The target is an NlpC/P60 domain-containing protein.

Target sequence: MRLTLNNLVGTPWKELPCWELVVEVYKRAGIQLEPYATYWPDMNSPWHEVKEPEVGDIIVMNLYGNNADHIAVYVGEGKMIHSTEYAGVCIVPIDRLRKRILGVYRHKEAQND

Starting antibody Fv, with VH and VL each numbered sequentially: VH: QVQLQESGPGLVKPSETLSLTCTVSGFNVHYFSKHWVRQAPGKGLEWLGVIDLFGRKTYNTPFTSRLTISVDTSKNQFSLKLSSVTAADTAVYYCARLDTEQSNHWGQGTLVTVSS VL: EIVLTQSPDFQSVTPKEKVTITCRASQSVENWLHWYQQKPDQSPKLLIKHASTLVSGIPSRFSGSGSGTDFTLTINSLEAEDAATYYCQQSMKLPTTFGQGTKLEIK

The predicted pose of the binder on its target:
């Protein structure tokens, strides 16, 4: 999956919270996602769990201690784009938050070469 | 398959708290955004609020001081409390999953009448 | 808050005729506009998602068009079972909002 990330880094969290950032990234890739925050590993889900991240995969995290409460997009080279209340949209190494990762998921419409 | 069903008292006295429960079957309540919508008799649909899987709550502006939405994942349920009710709160109340790419499901609705 | 205004509020229609219902948003909702049908004593039912995508199992006589602020629901050959109230909903911004409804009756 190829990502278009132009002008995303530095966007304030109030404009693009974590799920809404994922929706914007996927919209740029031509994939319509649910408008409301959602994580569906079950029936009719467009997401399936994967063991190794590829570009475009979502990384679901327990960042605040409330189970699945944060989400990022894998952007390659061990890095992810996410949005936090204090930093807004930024790209960080996934290793920084690896202990918080609950799972990695791929969209059924994502094409990986 | 998701199924939603509202339950609670059909009659509530003015100034008291309206309390409803939505029981979910066929899917884990944690994993979708949980909405409440109401409809006064003969009137249109009025969105009340949502709680998402991240625990973020958004209430429609007229209800921010009176409305509480909560989730009980152990019972696969979510709930509505509306305090200080008046006759204007008489309506059919729906719980709903308002997803468009996956599941759009509404409960059957429950009429709550606010009367002395 | 994004206000959705439907037109008309009410329409009495002869079977087999074409019906057009409009929804105008107070600001752009892009394609995050959906159409619901509600029959008496029933829950709303999603007909059209994202302005123009027909939901699986909905008859092909229903169609939707528009983007941004102006949207249209069309019923190309009205059936008696289509007597209902129709609502548009925007899901671009919280609070999500519904139009005031358009009631269709059969003459």
């Amino acid at each position: 999956m190829r990502l278009t990330l132009n002008n995303l880094v530095g966007t304030p969290w109030k404009e693009l919270p974590c799920w809404e950032l994922v929706v914007e990234v996927y919209k740029r890739a031509g994939i319509q996602l649910e408008p409301y925050a959602t994580y569906w590993p079950d029936m009719n889900s467009p997401w399936h769990e994967v063991k190794e991240p590829e570009v475009g995969d979502i990384i679901v995290m327990n960042l605040y201690g409330n189970n699945a409460d944060h989400i990022a997009v894998y952007v390659g080279e061990g890095k992810m784009i996410h949005s936090t209340e204090y930093a807004g949209v930024c790209i960080v190494p996934i290793d920084r938050l690896r202990k918080r990762i609950l799972g990695v998921y791929r969209h059924k419409e994502a094409q990986n070469d | 398959q998701v199924q939603l069903q509202e339950s609670g008292p059909g009659l509530v006295k003015p100034s008291e708290t309206l309390s409803l429960t939505c029981t979910v079957s066929g899917f884990n309540v944690h994993y979708f955004s949980k909405h409440w919508v109401r409809q006064a008799p003969g009137k249109g649909l009025e969105w009340l609020g949502v709680i998402d899987l991240f625990g973020r709550k958004t209430y429609n502006t007229p209800f921010t001081s009176r409305l509480t939405i909560s989730v009980d994942t152990s019972k696969n349920q979510f709930s509505l409390k509306l305090s200080s009710v008046t006759a204007a709160d008489t309506a059919v109340y729906y719980c709903a999953r308002l997803d468009t790419e996956q599941s759009n499901h509404w409960g059957q609705g429950t009429l709550v009448t606010v009367s002395s | 808050e994004i206000v959705l205004t439907q037109s008309p509020d009410f329409q009495s229609v002869t079977p087999k005729e074409k019906v057009t219902i409009t929804c105008r948003a107070s600001q752009s909702v892009e394609n995050w506009l959906h159409w619901y049908q509600q029959k008496p004593d029933q829950s709303p039912k999603l007909l059209i998602k994202h302005a123009s995508t027909l939901v699986s199992g909905i008859p092909s006589r229903f169609s939707g068009s528009g983007s941004g602020t102006d949207f249209t629901l069309t019923i190309n050959s009205l059936e008696a079972e289509d007597a209902a109230t129709y609502y548009c909903q925007q899901s671009m911004k919280l609070p999500t909002t519904f139009g005031q409804g358009t009631k269709l009756e059969i003459k």

All structures and effects described here come from computational modelling and scoring of the interface, and none was measured experimentally.

The first mutant carries VH T100K in CDR-H3. The starting design cannot be placed reliably on the target, so the threonine has no assignable partners. The change is predicted to weaken binding. The lysine's placement is equally uncertain, leaving no structural explanation, and the starting design remains the template for further changes.

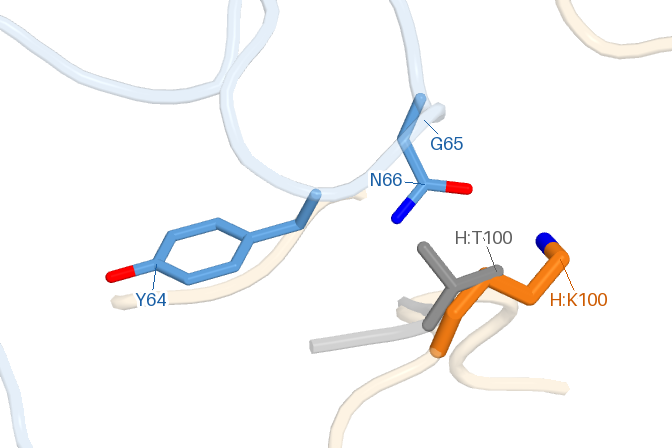
VH T100K near target Y64, G65 and N66, with the old binder overlaid on the new pose, the old side chain gray, the new one orange and target residues blue. Throughout, dashed lines are the polar contacts of just the one model drawn; only those that persist from model to model count as bonds in the text.

VH T100N + VL H50L pairs an amide at the same position with a leucine in CDR-L2, where the original contacts are also unknown. Predicted affinity decreases. The complex is still poorly defined, and the loss cannot be assigned to either change.

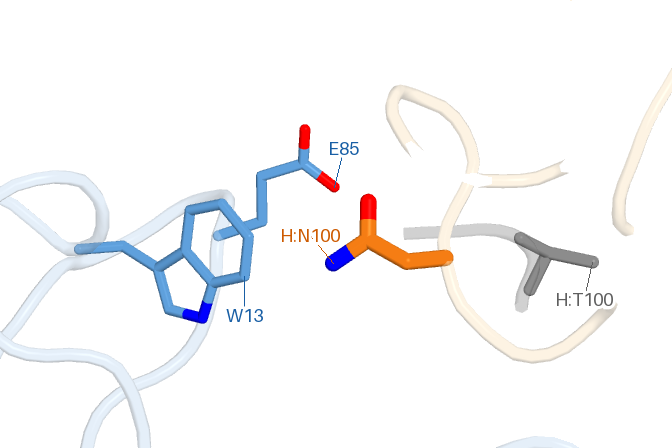
VH T100N near target W13 and E85, with the old binder overlaid on the new pose.

VL T96F replaces a CDR-L3 threonine, again of unknown contacts, with an aromatic residue. It is predicted to boost binding and becomes the template. The phenylalanine makes no persistent contact with the target in this model, so its benefit may be indirect, perhaps through firmer packing between the antibody's loops.

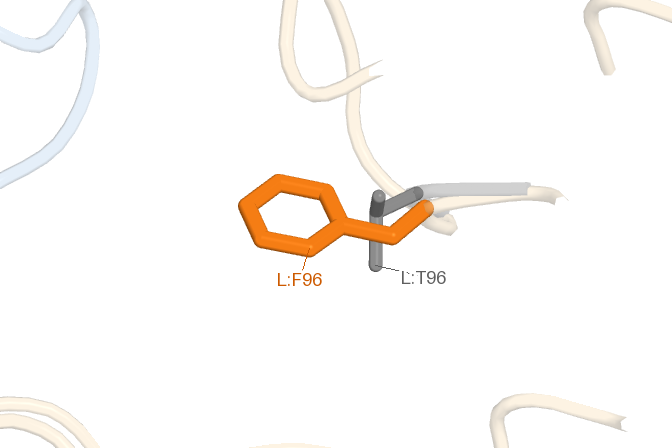
VL T96F, with the old binder overlaid on the new pose and no target residue near enough to draw.

VH D52S removes a CDR-H2 carboxylate that only grazes target A37. Predicted affinity is essentially unchanged, and the template is kept. Serine finds no lasting partner. Elsewhere, VH R97 gains a salt bridge to target D42, while VH Y31 and S33 lose hydrogen bonds to the target backbone, so gains and losses may cancel.

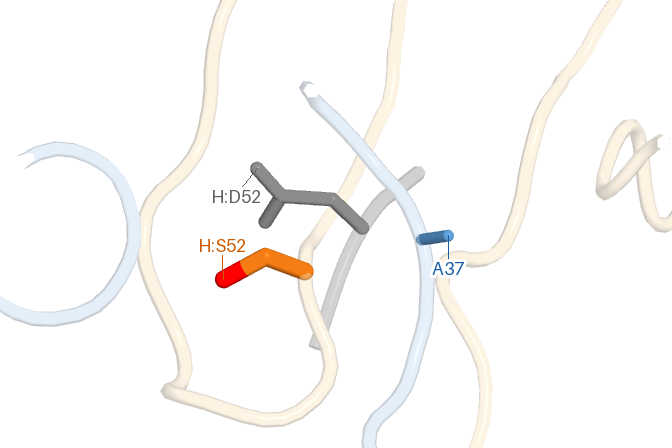
VH D52S beside target A37.

In VH Q102K + VL E30N, the outgoing CDR-H3 glutamine rests on target Y39 and hydrogen-bonds to D42, and the CDR-L1 glutamate brushes target Q32. The mutant is level with the template by the score and is set aside. Lysine keeps the Y39 contact, forms a salt bridge with D42 and bonds to the backbone of target N44 and S45, while the asparagine has no stable partner. The new polar contacts may only repay the cost of stripping water from the charge.

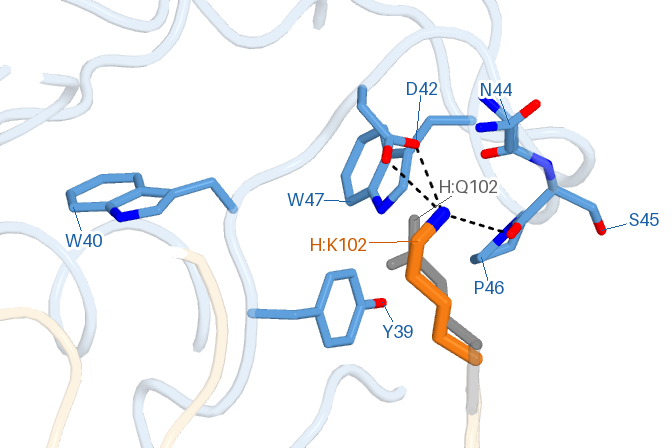
VH Q102K among target Y39, D42, N44, S45 and their neighbours.

VH F27H + T100Y changes a CDR-H1 phenylalanine in marginal contact with target D42, along with a threonine that now bonds to target E34 through both backbone and side chain. Little effect on binding is predicted, and neither change is retained. Histidine makes no regular contact, and tyrosine keeps only the backbone bond. New contacts from VH H30 to target W40 and VH Q102 to target N44 may compensate.

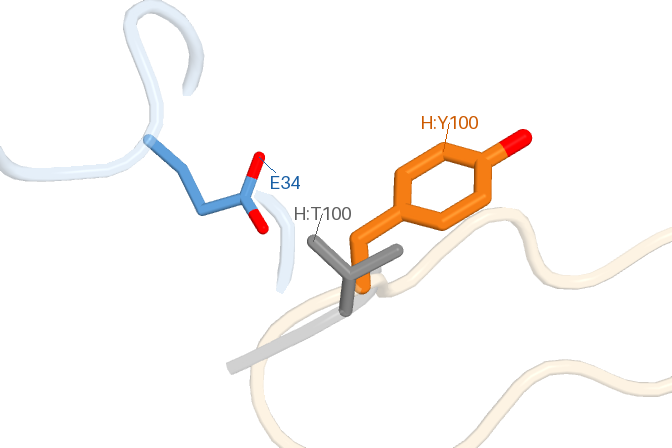
VH T100Y beside target E34.

VH H30E + L53V involves two loops. The CDR-H1 histidine lies against target N67 and bonds to the backbone of A68, and the CDR-H2 leucine covers target A37 through W40. The pair is predicted to strengthen binding and becomes the template. Glutamate hydrogen-bonds to N67, and the smaller valine touches only target Y39. VH F27 and R97 engage target D42, although two bonds between the backbones are lost. The interface appears to reseat itself, and this comparison cannot separate the two contributions.

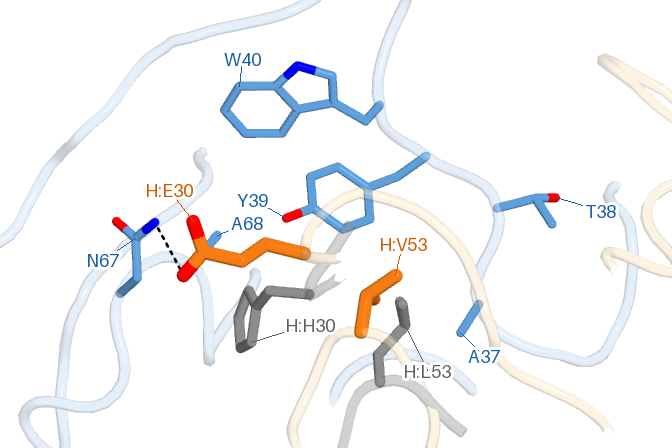
VH H30E + L53V with target A37 through W40, N67 and A68.

VH Y31K exchanges a CDR-H1 ring that leans on target W40 for a flexible cation. Predicted affinity holds steady, and tyrosine stays. Lysine also lies against W40, suggesting that its methylene groups can stand in for the ring.

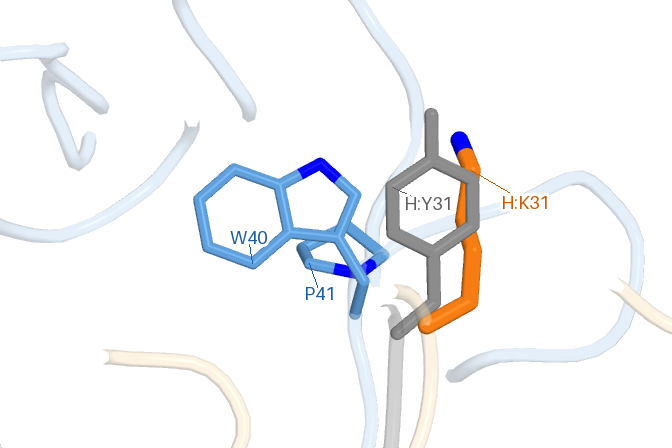
VH Y31K beside target W40 and P41.

VH F27H now appears alone, on a template whose phenylalanine sits against target D42. It is expected to leave affinity much as it is and is not carried forward. Histidine preserves the contact and adds a hydrogen bond to D42, which may be worth little more than the bonds to water it replaces.

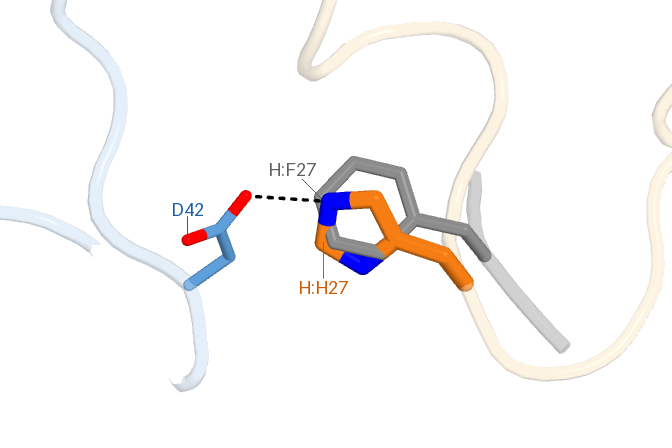
VH F27H beside target D42.

VH D99S + VL S91N replaces a CDR-H3 aspartate that touches target T38 and lies near target E34, together with a CDR-L3 serine that skims target P35 and Y36. Predicted affinity increases, and both changes enter the template. Each new side chain hydrogen-bonds to E34. Exchanging a repelling charge for neutral donors is a plausible reason, even though VH E101 now approaches the same carboxylate.

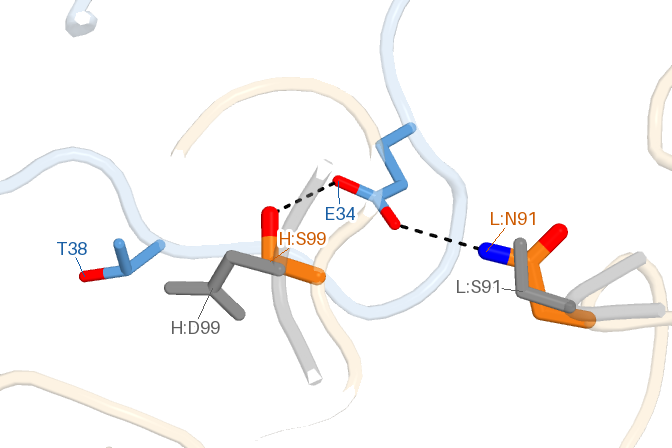
VH D99S + VL S91N with target E34 and T38.

VH S99D returns aspartate in place of the serine bonded to target E34, leaving VL N91 in position. This mutant is inferior by the score, so serine stays. The hydrogen bond disappears and two negative charges face each other again. The comparison isolates a benefit of VH S99, probably from both bonding and relief of repulsion, but leaves the share of VL N91 unresolved.

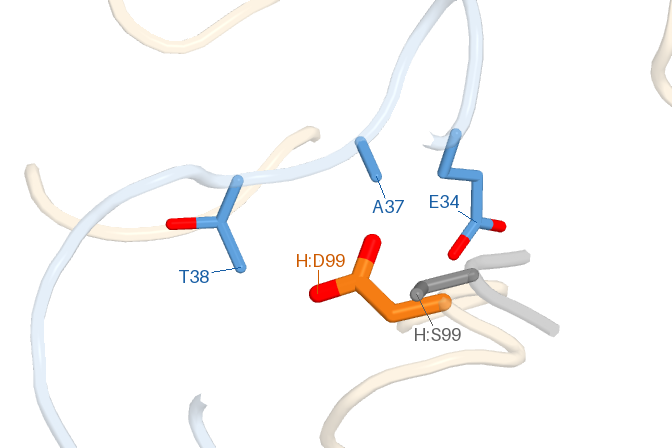
VH S99D with target E34, A37 and T38.

VH E30H restores histidine where glutamate hydrogen-bonds to target N67. The change is expected to enhance affinity and joins the template. The imidazole rests on N67 and bonds to the backbone of target N66 and A68, apparently a fuller match to this loop. The result also suggests that VH L53V supplied the earlier joint gain, although the background has since changed.

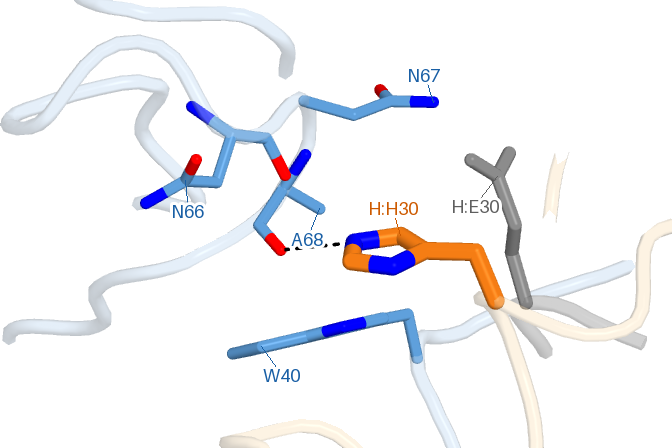
VH E30H with target W40, N66, N67 and A68.

VH V53K substitutes lysine for a valine that, in this template, nestles against target T38, Y39 and W40. It is predicted to diminish binding sharply and is dropped. Lysine retains only Y39, and VH F54 loses its contact with W40. The main-chain hydrogen bonds from VH Y31 to target W40 and VH S33 to target T38 also vanish. A long, charged side chain probably fits this largely aromatic surface poorly, despite new polar contacts elsewhere.

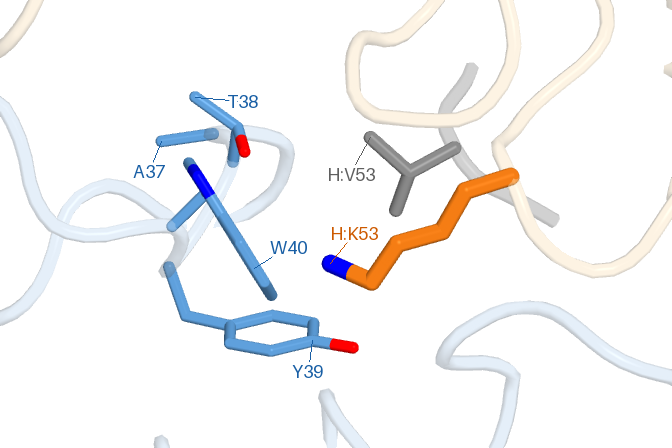
VH V53K with target A37, T38, Y39 and W40.

VH H30R + VL M92L changes the histidine that holds target N66 through A68 and a CDR-L3 methionine at the fringe of target P35 and Y36. Predicted affinity decreases greatly, and the template stands. Arginine keeps the N66 and N67 contacts but loses the bond to A68, while leucine remains peripheral. The main-chain bonds to target T38 and W40 are again lost. The longer arginine may displace CDR-H1, though a role for leucine cannot be excluded.

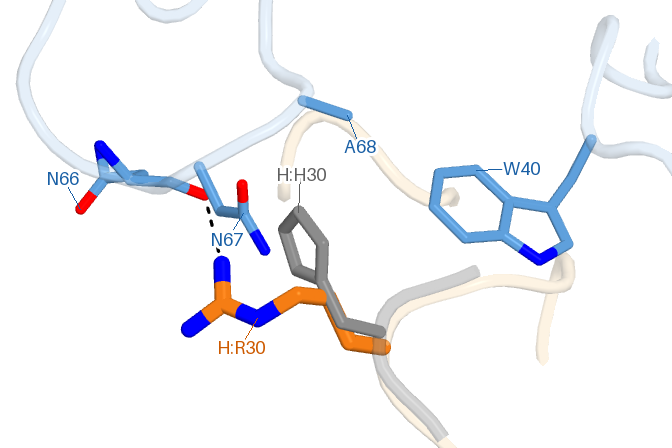
VH H30R with target W40, N66, N67 and A68.

VH D52V puts a branched, nonpolar residue in place of an aspartate with no sustained target contact. The mutant is far inferior by the score and is discarded. Valine has no regular partner either, but VH F54 picks up target A68 and I71, VH V53 leaves target Y39, and both main-chain bonds break. Since serine was tolerated on an earlier template, valine's shape or lack of polarity is a likelier cause than the missing charge.

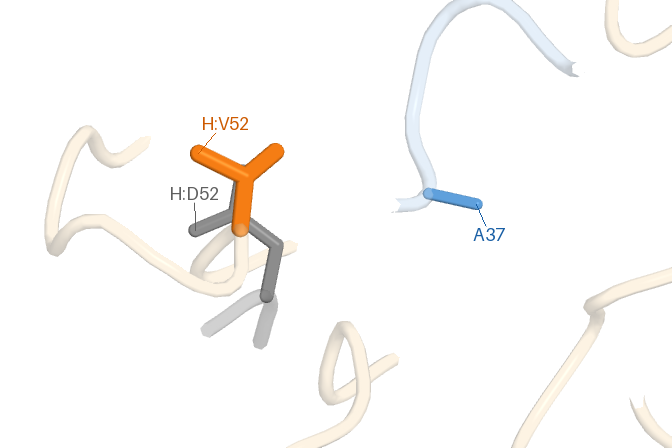
VH D52V beside target A37.

VH E101Y + Q102V alters adjacent CDR-H3 residues. The glutamate fits among target L33, E34, Y39 and P46, bonding to Y39 and the E34 backbone. The glutamine touches target Y39 and D42, bonding to D42 and the W40 backbone. The pair is expected to reduce affinity severely and is not adopted. Tyrosine holds only E34, valine makes glancing contacts, and the main-chain bonds from CDR-H1 are lost. Dismantling this polar network probably outweighs any relief of repulsion near E34, though neither change is isolated.

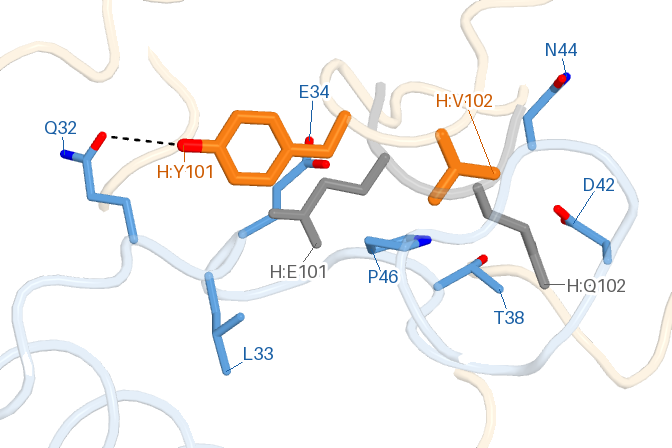
VH E101Y + Q102V with target L33, E34, D42, P46 and nearby residues.

VH S99R + VL F96R introduces arginines in place of the serine bonded to target E34 and the phenylalanine that now rests on target Y36. It is predicted to weaken binding markedly. VL R96 forms a salt bridge with E34 but gives up Y36, while VH R99 lies against target Y39. VH F27 and R97 both lose target D42. Two large cations may crowd the site despite its acidity, and their separate effects are unknown.

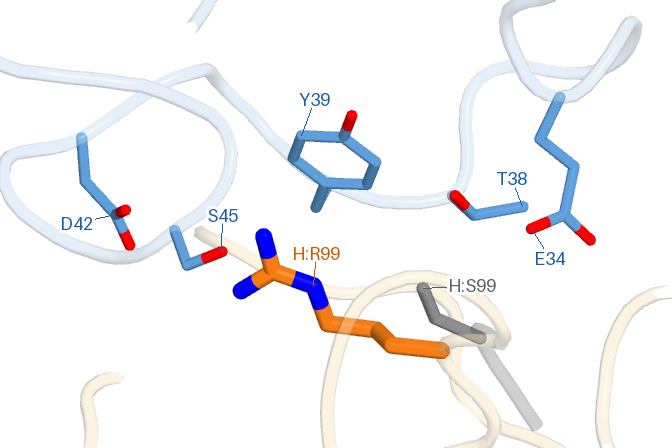
VH S99R with target E34, T38, Y39, D42 and S45.

The best design overall is the template carrying VH L53V + D99S and VL S91N + T96F. It is far superior to the starting design by the score, and its interface is modelled with confidence.

Its sequence is: VH: QVQLQESGPGLVKPSETLSLTCTVSGFNVHYFSKHWVRQAPGKGLEWLGVIDVFGRKTYNTPFTSRLTISVDTSKNQFSLKLSSVTAADTAVYYCARLSTEQSNHWGQGTLVTVSS VL: EIVLTQSPDFQSVTPKEKVTITCRASQSVENWLHWYQQKPDQSPKLLIKHASTLVSGIPSRFSGSGSGTDFTLTINSLEAEDAATYYCQQNMKLPFTFGQGTKLEIK

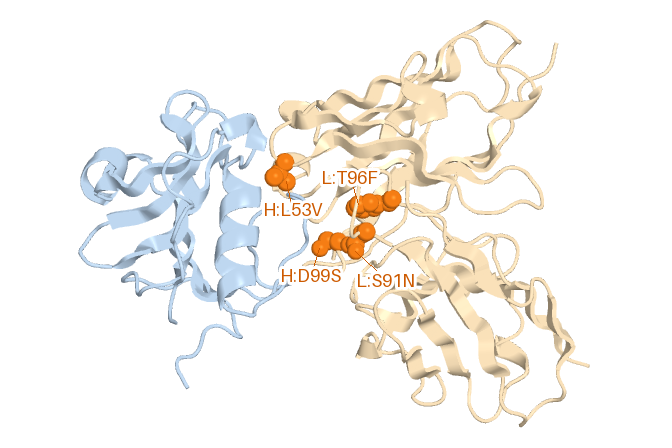
The whole final complex, with the target pale blue, the binder pale orange and side chains that differ from the start as orange spheres.

The predictions favor a binder that follows the target loop from Q32 to D42, with VH Y31 and S33 pairing with the backbone of target W40 and T38. The nonpolar surfaces suit a compact hydrophobic residue at VH 53 and, in the final model, meet three aromatic side chains: VH F54 against target C18, W19 and W40, VL W32 against target Q32 through P35, and VL F96 against target Y36. Histidine is preferred at VH 30, where it reaches the backbone of target N66 and A68.

Around target E34, the favored arrangement uses small, neutral hydrogen-bond donors at VH 99, VH 100 and VL 91. Salt bridges lie elsewhere, from VH R97 to target D42 and VH R56 to target E20. The polar network of VH E101 and Q102 appears worth preserving, although lysine is tolerated at VH 102, as are lysine at VH 31 and histidine at VH 27.

The predictions disfavor aspartate at VH 99, lysine at VH 53, valine at VH 52, and arginines together at VH 99 and VL 96. An added hydrogen bond or salt bridge does not reliably raise predicted affinity, and the largest losses all coincide with disturbed contacts beyond the changed residues.